A tryptophan, with a second one right after it in the sequence, marks one side of the site on this phage protein. Around the pair lie helices rich in leucine and isoleucine, and farther along is a loop crowded with glutamates.

The target sequence was: MPRKVAPIIEVTDNETDDLLPSIEKDKNQIDNLNRMLAAVLNYLSDEEIEEIDIEFLLTNTEGLREWWDQYRESNRKQIEEEIKRSLGELSLKQLESIRGQLKNKQE

The starting design, a 64-residue minibinder, was: KKKAAEKASSNDDDEIITIYKQMLQQLFSVIIQTDKAFKNNKGKKKGKKGIKKIILIIVIIILS

A model of the two together, with the target as the first chain:
């Protein structure tokens, strides 16, 4: 009986049934990572491709766009620090424009 | 001990997943950084095949 709160709490000490879903989950992750890695390597090795097209890789490799988005979100703190440093080098006009955008566009 | 053996087997799968994640992260980061550097040299189409070769060499070094 699936629920949005928790499909199953795997922190239980009785791990026999939990092991079966866990084993299947790990195998699926490995297969997905292997498929995505192979797609990137094949793209890099393809001499017929003269330009690197990141959007093509993201579009034609299932799961790669979501993986990349998730990876980028995990680096949120680094991105925030870069913005903070850049703010210190901006003119007052640029800062006012950014402030206006943040007040209006975050809807 | 059988408990340790089961733990080691589960850790092996986690290690493999971690390795694949790290390889994919490094691969994609190199691709993006190289493509960004190439586009900053706007109009430089020469060496596109060389750029892909350089990326592949860097990937091989990272994976080794």
């Amino acid at each position: 009986m699936p629920r949005k709160v928790a499909p199953i709490i795997e922190v239980t000490d009785n791990e026999t049934d939990d092991l079966l879903p866990s084993i299947e989950k790990d195998k699926n992750q490995i297969d997905n990572l292997n498929r995505m890695l192979a797609a990137v390597l094949n793209y890099l090795s393809d001499e017929e491709i003269e330009e690197i097209d990141i959007e093509f890789l993201l579009t034609n490799t299932e799961g790669l766009r979501e993986w990349w988005d998730q990876y980028r979100e995990s680096n949120r703190k680094q991105i925030e620090e870069e913005i903070k440093r850049s703010l210190g080098e901006l003119s007052l006009k640029q800062l006012e424009s950014i402030r206006g955008q943040l007040k209006n566009k975050q809807e | 001990k059988k408990k340790a053996a089961e733990k080691a087997s589960s850790n092996d799968d986690d290690e493999i997943i971690t390795i694949y994640k790290q390889m994919l992260q490094q691969l994609f980061s190199v691709i993006i950084q190289t493509d960004k550097a190439f586009k900053n040299n706007k109009g430089k189409k020469k060496g596109k095949k060389g750029i892909k070769k350089i990326i592949l060499i860097i990937v091989i070094i990272i994976l080794s």

Every structure and every effect on binding described here was computed, and none was measured. Each round placed mutations in the best binder so far, called the template, and compared the result with it.

The binder's first helix lay along the target, with its Tyr20, Leu24 and Phe28 against a hydrophobic stretch running from target Ile30 to Trp68. Its second helix reached the acidic loop.

Round 1 was L27Q+I31V+K52R. Binder Leu27 had rested on target Leu37, Val40 and Leu41, and binder Ile31 on target Leu44 and Ile54. Binder Lys52 had hydrogen-bonded to the target backbone at Tyr43, Asp46 and Ile49. Against the template, the computed outcome was negative for binding, and no reliable pose emerged. Glutamine brings a polar amide to a greasy surface, valine shortens the reach, and arginine may not fit where lysine did, so any of them could have been responsible.

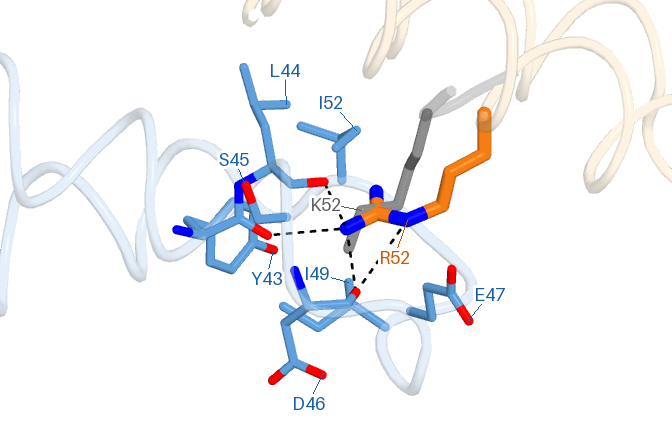
K52R beside target Tyr43, Asp46 and Ile49, with the old side chain in gray, the new one in orange and target residues in blue. Only one of the repeated predictions is pictured each time, with dashes for its possible hydrogen bonds; the text goes by what most predictions agree on, which may be fewer bonds.

Round 2 tried K21P+K52E. Binder Lys21 had leaned on target Leu33, while binder Lys52 made those same backbone bonds. When the pair was introduced, predicted binding declined, and the binder could not be placed with confidence. Proline tends to break a helix, and glutamate cannot donate hydrogen bonds to backbone carbonyls as lysine can. Either was a plausible cause.

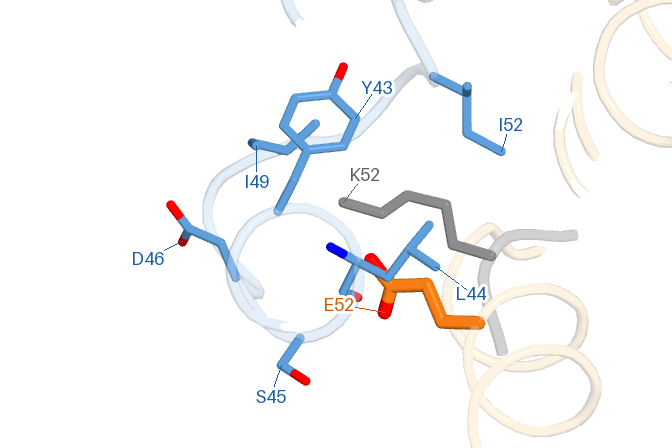
K52E near target Tyr43, Asp46 and Ile49.

Round 3 combined K49N+V59I. Binder Lys49 had only grazed target Glu47, as binder Val59 had grazed target Leu41 and Leu44. The predicted verdict was essentially no change. Mild substitutions at the rim might be expected to matter little, although the pose was too uncertain to confirm that reading. The template stayed as it was.

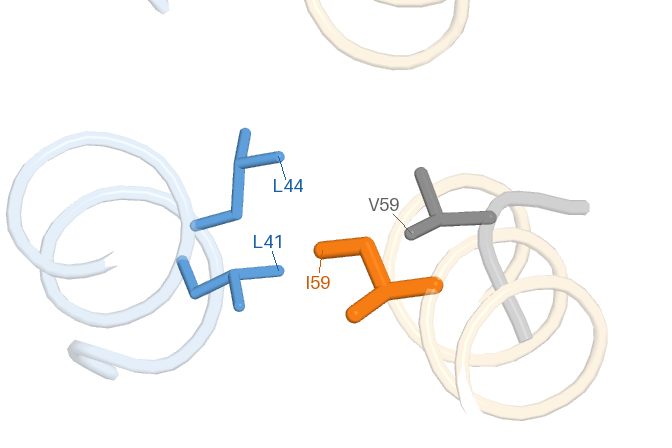
V59I beside target Leu41 and Leu44.

Round 4 brought L24S+K49V. Binder Leu24 had nestled among target Met36, Leu37, Leu64 and Trp67, whereas binder Lys49 sat at the edge. Swapped into the template, these mutations impaired predicted binding and left no trustworthy pose. Serine is the likelier culprit, being too small and polar to fill a leucine's place, but it was not tested alone.

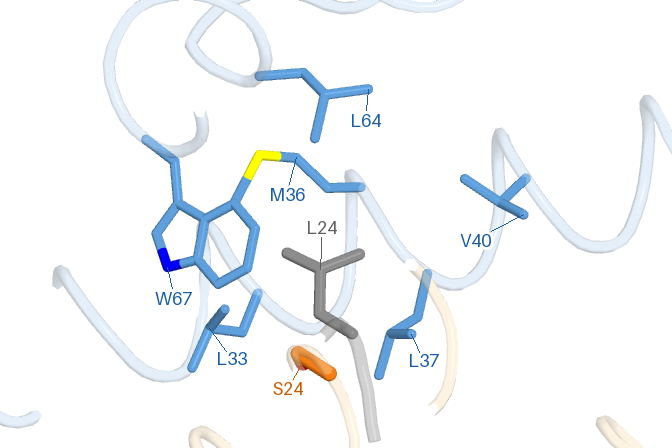
L24S among target Met36, Leu37, Leu64 and Trp67.

Round 5 was Q25F+D35L+L56S. Binder Gln25 had lain against target Trp67 and Tyr71, binder Asp35 had touched target Ile54, and binder Leu56 had brushed target Ser45. Modelled binding deteriorated. Adding hydrophobic side chains beside hydrophobic partners can look attractive, but shape matters too, and without a dependable pose the loss went unexplained.

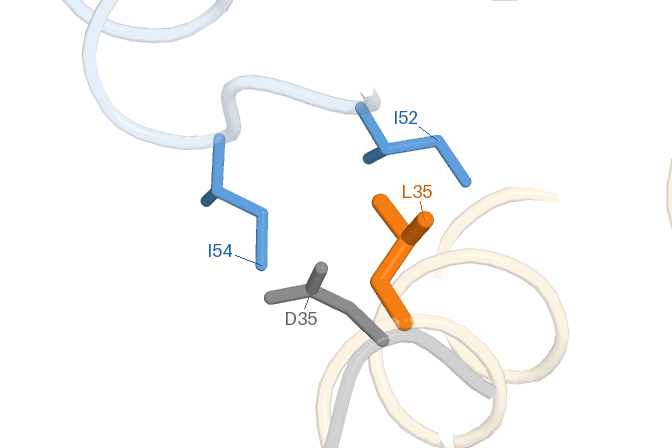
D35L, laid onto the earlier design's pose, near target Ile52 and Ile54.

Round 6 tested N40K+K48Q. Binder Asn40 had no lasting contact, and binder Lys48 formed a salt bridge with target Glu51. With both mutations in place, the binder was predicted to hold the target about as well as before, and the template was retained. The new Gln48 merely skimmed target Glu50, and Lys40 made no steady contact. The salt bridge therefore seemed dispensable, as exposed ones often are when water competes for both charges.

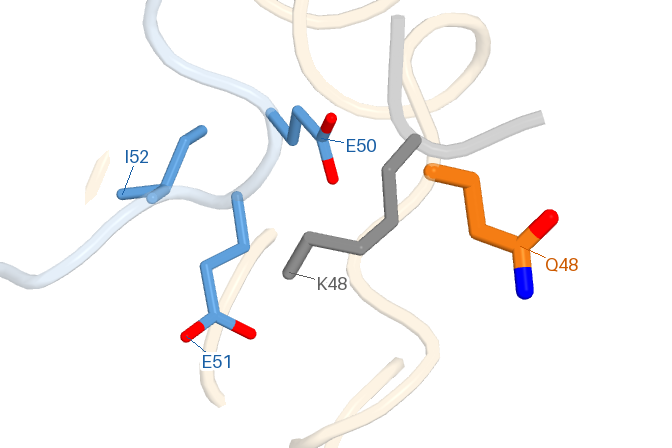
K48Q near target Glu50, Glu51 and Ile52.

Round 7 paired I31L+D35Q. Binder Ile31 had packed against target Leu44 and Ile54, and binder Asp35 against Ile54. The computed outcome was positive for binding, and this design became the template. The new Leu31 met target Tyr43, Leu44 and Ile52, while Gln35 hydrogen-bonded to the backbone of target Ile52 and lay against Ile52 and Ile54. Binder Val30, Thr34 and Phe38 also gained contacts, though a few were lost elsewhere. Leucine's different branching may have fitted better, and glutamine replaced a negative charge near an acidic loop with a hydrogen-bond donor. The credit could not be divided.

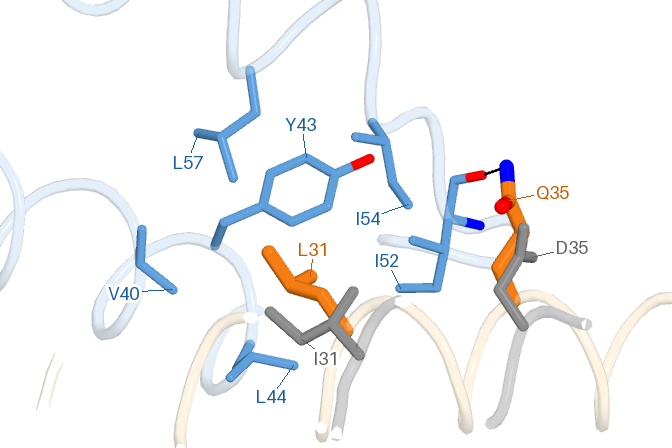
I31L and D35Q with target Tyr43, Leu44, Ile52 and Ile54.

Round 8 introduced I32R+Q35Y+V59W. Binder Ile32 had rested on target Trp68, binder Gln35 held its new backbone bond, and binder Val59 lay lightly by target Leu41 and Leu44. Predicted binding declined sharply, with no credible pose. All the replacements were larger, so crowding was a reasonable suspicion, along with the loss of glutamine's amide and a charge arriving on a hydrophobic patch.

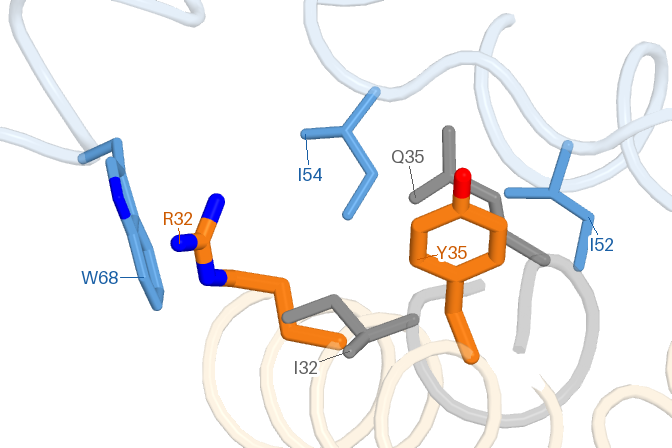
Q35Y and I32R near target Ile52, Ile54 and Trp68.

Round 9 was A4F+K48V. Binder Ala4 had no steady partner, and in this template binder Lys48 only brushed target Glu50 and Glu51. The predicted verdict was impairment. No firm pose was obtained, and such slight original contacts did not account for the result.

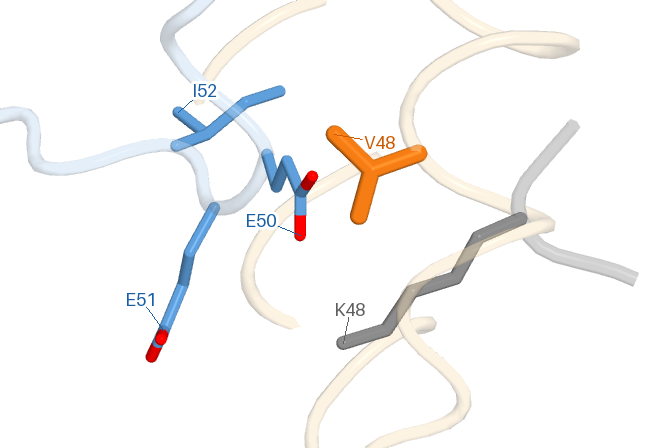
K48V near target Glu50, Glu51 and Ile52.

Round 10 tried D13R+I60L. Binder Asp13 had touched target Ile30 and sat against the like-charged target Asp26, while binder Ile60 was out of regular contact. The swap weakened predicted binding. The new Arg13 kept contact with target Ile30 but formed no salt bridge. Farther along, binder Leu31 lost target Tyr43, Val30 lost target Leu44, and Gln35 stopped packing on target Ile52. That loosening may have outweighed any relief from repulsion.

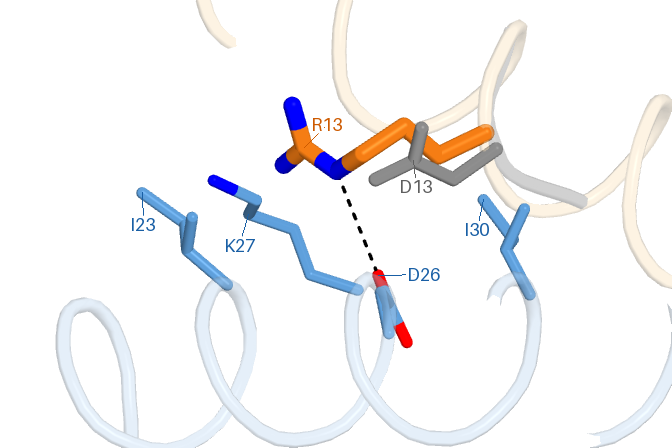
D13R near target Ile23, Asp26, Lys27 and Ile30.

Round 11 combined K21S+G47K+K53R. Binder Lys21 had packed against target Leu33, and neither Gly47 nor Lys53 of the binder touched the target consistently. Modelled binding improved, and all three mutations were carried forward. The new Ser21 only grazed target Leu33 and Trp67, and the other two made no steady contact. Binder Ile32 regained target Ile54 as binder Phe28 lost target Trp67. These contacts offered no clear explanation, though replacing glycine may have steadied the second helix.

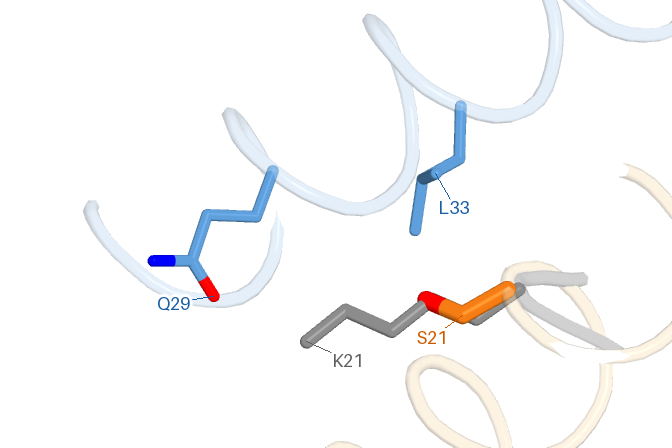
K21S beside target Gln29 and Leu33.

Round 12 brought D13R+D14K+T34A. Both binder aspartates had been close to target Asp26, and binder Thr34 had rested on target Ile52. With these mutations in place, the binder was predicted to bind better, and it became the template. The new Lys14 formed a salt bridge with target Asp26, Arg13 lay across target Ile23, Asp26 and Ile30, and Ala34 kept only a light touch on target Ile52. Binder Phe28 recovered target Trp67. Turning repulsion into attraction probably helped. Since D13R had also appeared in a losing round, the gain may have depended on Lys14, Ala34 or the updated template.

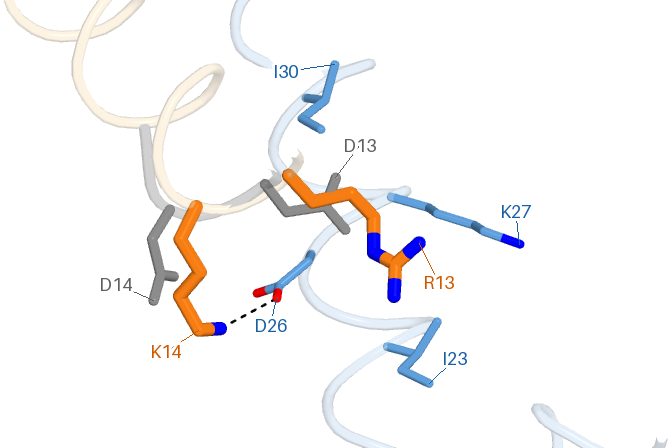
D13R and D14K near target Ile23, Asp26 and Ile30.

Round 13 was E6H+L24V+I32W. Binder Glu6 had skimmed target Ile23, binder Leu24 filled its hollow among target Met36, Leu37, Leu64 and Trp67, and binder Ile32 touched target Ile54 and Trp68. The computed outcome was strongly negative for binding. The new Val24 no longer reached target Met36 or Leu64, Trp32 lost target Trp68, and binder Phe28 slipped off target Trp67. Fresh contacts, including His6 on target Leu19, did not compensate. As with serine earlier, a shorter side chain at position 24 probably left the hollow underfilled, though the bulky tryptophan may have contributed.

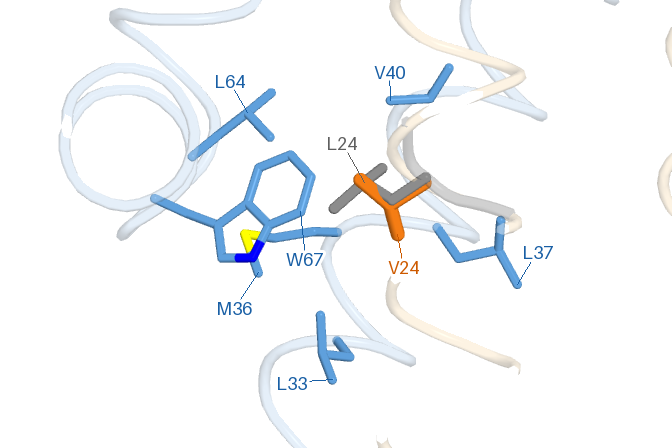
L24V among target Met36, Leu37, Leu64 and Trp67.

Round 14 tested E6Q+L31Y+K52E. Binder Glu6 was marginal, but binder Leu31 was now enclosed by target Val40, Tyr43, Leu44, Ile54 and Leu57, and binder Lys52 bonded to the target backbone at Glu47 and Ile49. Predicted binding fell steeply, and no convincing pose remained. Tyrosine may have been too large for the pocket, and glutamate again put a negative charge beside the acidic loop.

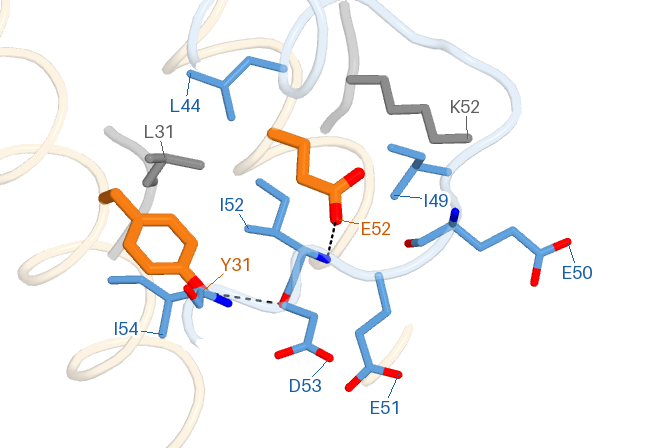
L31Y and K52E near target Leu44, Ile49, Glu50, Glu51 and Ile54.

Round 15 paired K48V+I58S. In this template, binder Lys48 bonded to the backbone of target Glu50 and formed a salt bridge with target Glu51, while binder Ile58 had no regular partner. The predicted verdict was improvement, and both mutations were kept. The new Val48 packed against target Glu50, and Ser58 stayed out of contact. Binder Leu31 gained target Ile52, and binder Phe38 and Lys52 settled onto target Ile49, although Lys52 lost its backbone bond there. Closer packing around the loop may have repaid the lost polar contacts. K48V had been part of a losing pair in round 9, so its value could not be separated from its company.

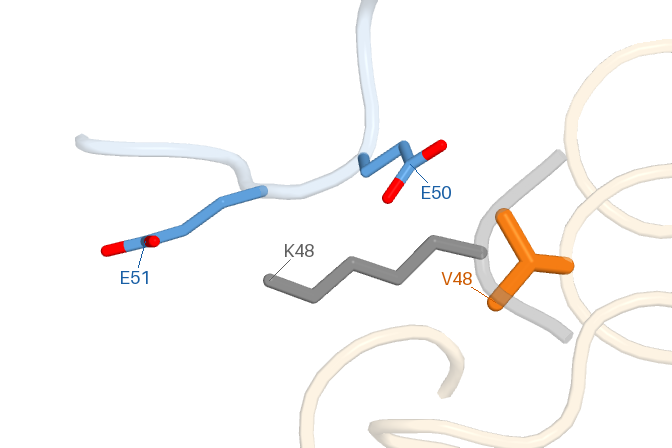
K48V beside target Glu50 and Glu51.

Round 16 tried S10A+I51V, at binder positions with no steady target contact. Swapped into the template, they reduced predicted binding. Neither new residue engaged the target, but binder Lys52 stopped packing on target Ile49. The effect was presumably indirect, perhaps a small shift of the second helix.

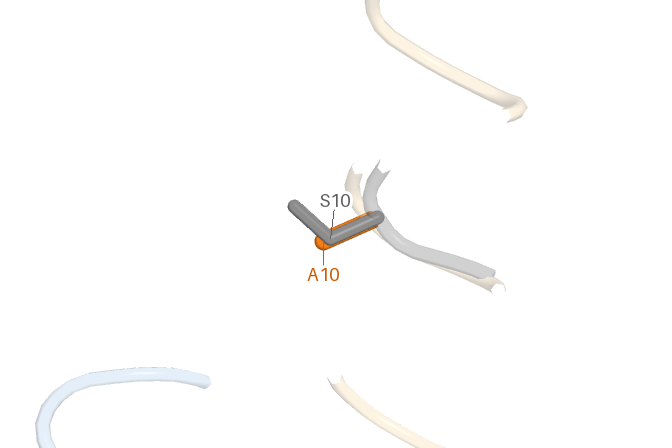
S10A, with no target residue close enough to be drawn.

The best design overall was the one from round 15, carrying D13R+D14K+K21S+I31L+T34A+D35Q+G47K+K48V+K53R+I58S. It was predicted to bind far better than the starting design, with a confidently modelled interface.

Its sequence was: KKKAAEKASSNDRKEIITIYSQMLQQLFSVLIQAQKAFKNNKGKKKKVKGIKRIILISVIIILS

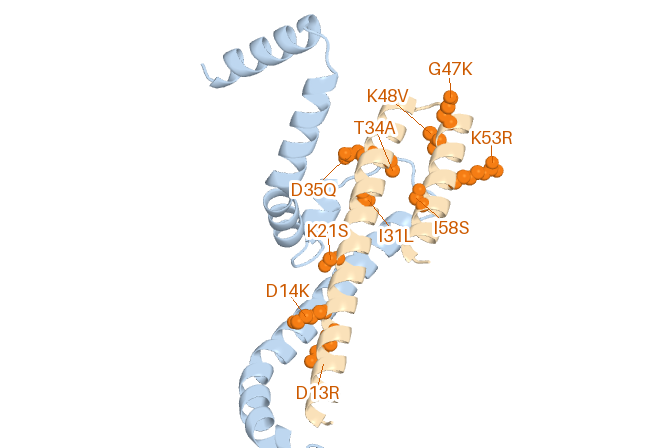
The final complex, with the target in pale blue, the binder in pale orange and the side chains that differ from the start as orange spheres.

Taken together, the predictions favored a well-fitted hydrophobic face on the binder's first helix. Leucine suited position 24, beside target Leu64 and Trp67, and position 31, beside target Val40, Tyr43 and Leu44, while isoleucine suited position 32 against target Trp68. Binder Leu27 belonged to the same face, as did Ile17, Tyr20 and Phe28, although those three were never varied. Around this core, the predictions favored positive charge at binder positions 13 and 14 near target Asp26, glutamine at 35 to bond with the backbone of target Ile52, and lysine at 52 facing the acidic loop. Position 48 did not need its charge.

The designs that fared worse suggested avoiding smaller side chains at binder position 24, polar ones at 27, bulky ones at 31, 32 and 35, proline within the first helix, and glutamate at 52. Because every round changed several residues together, these preferences remain inferences from combinations.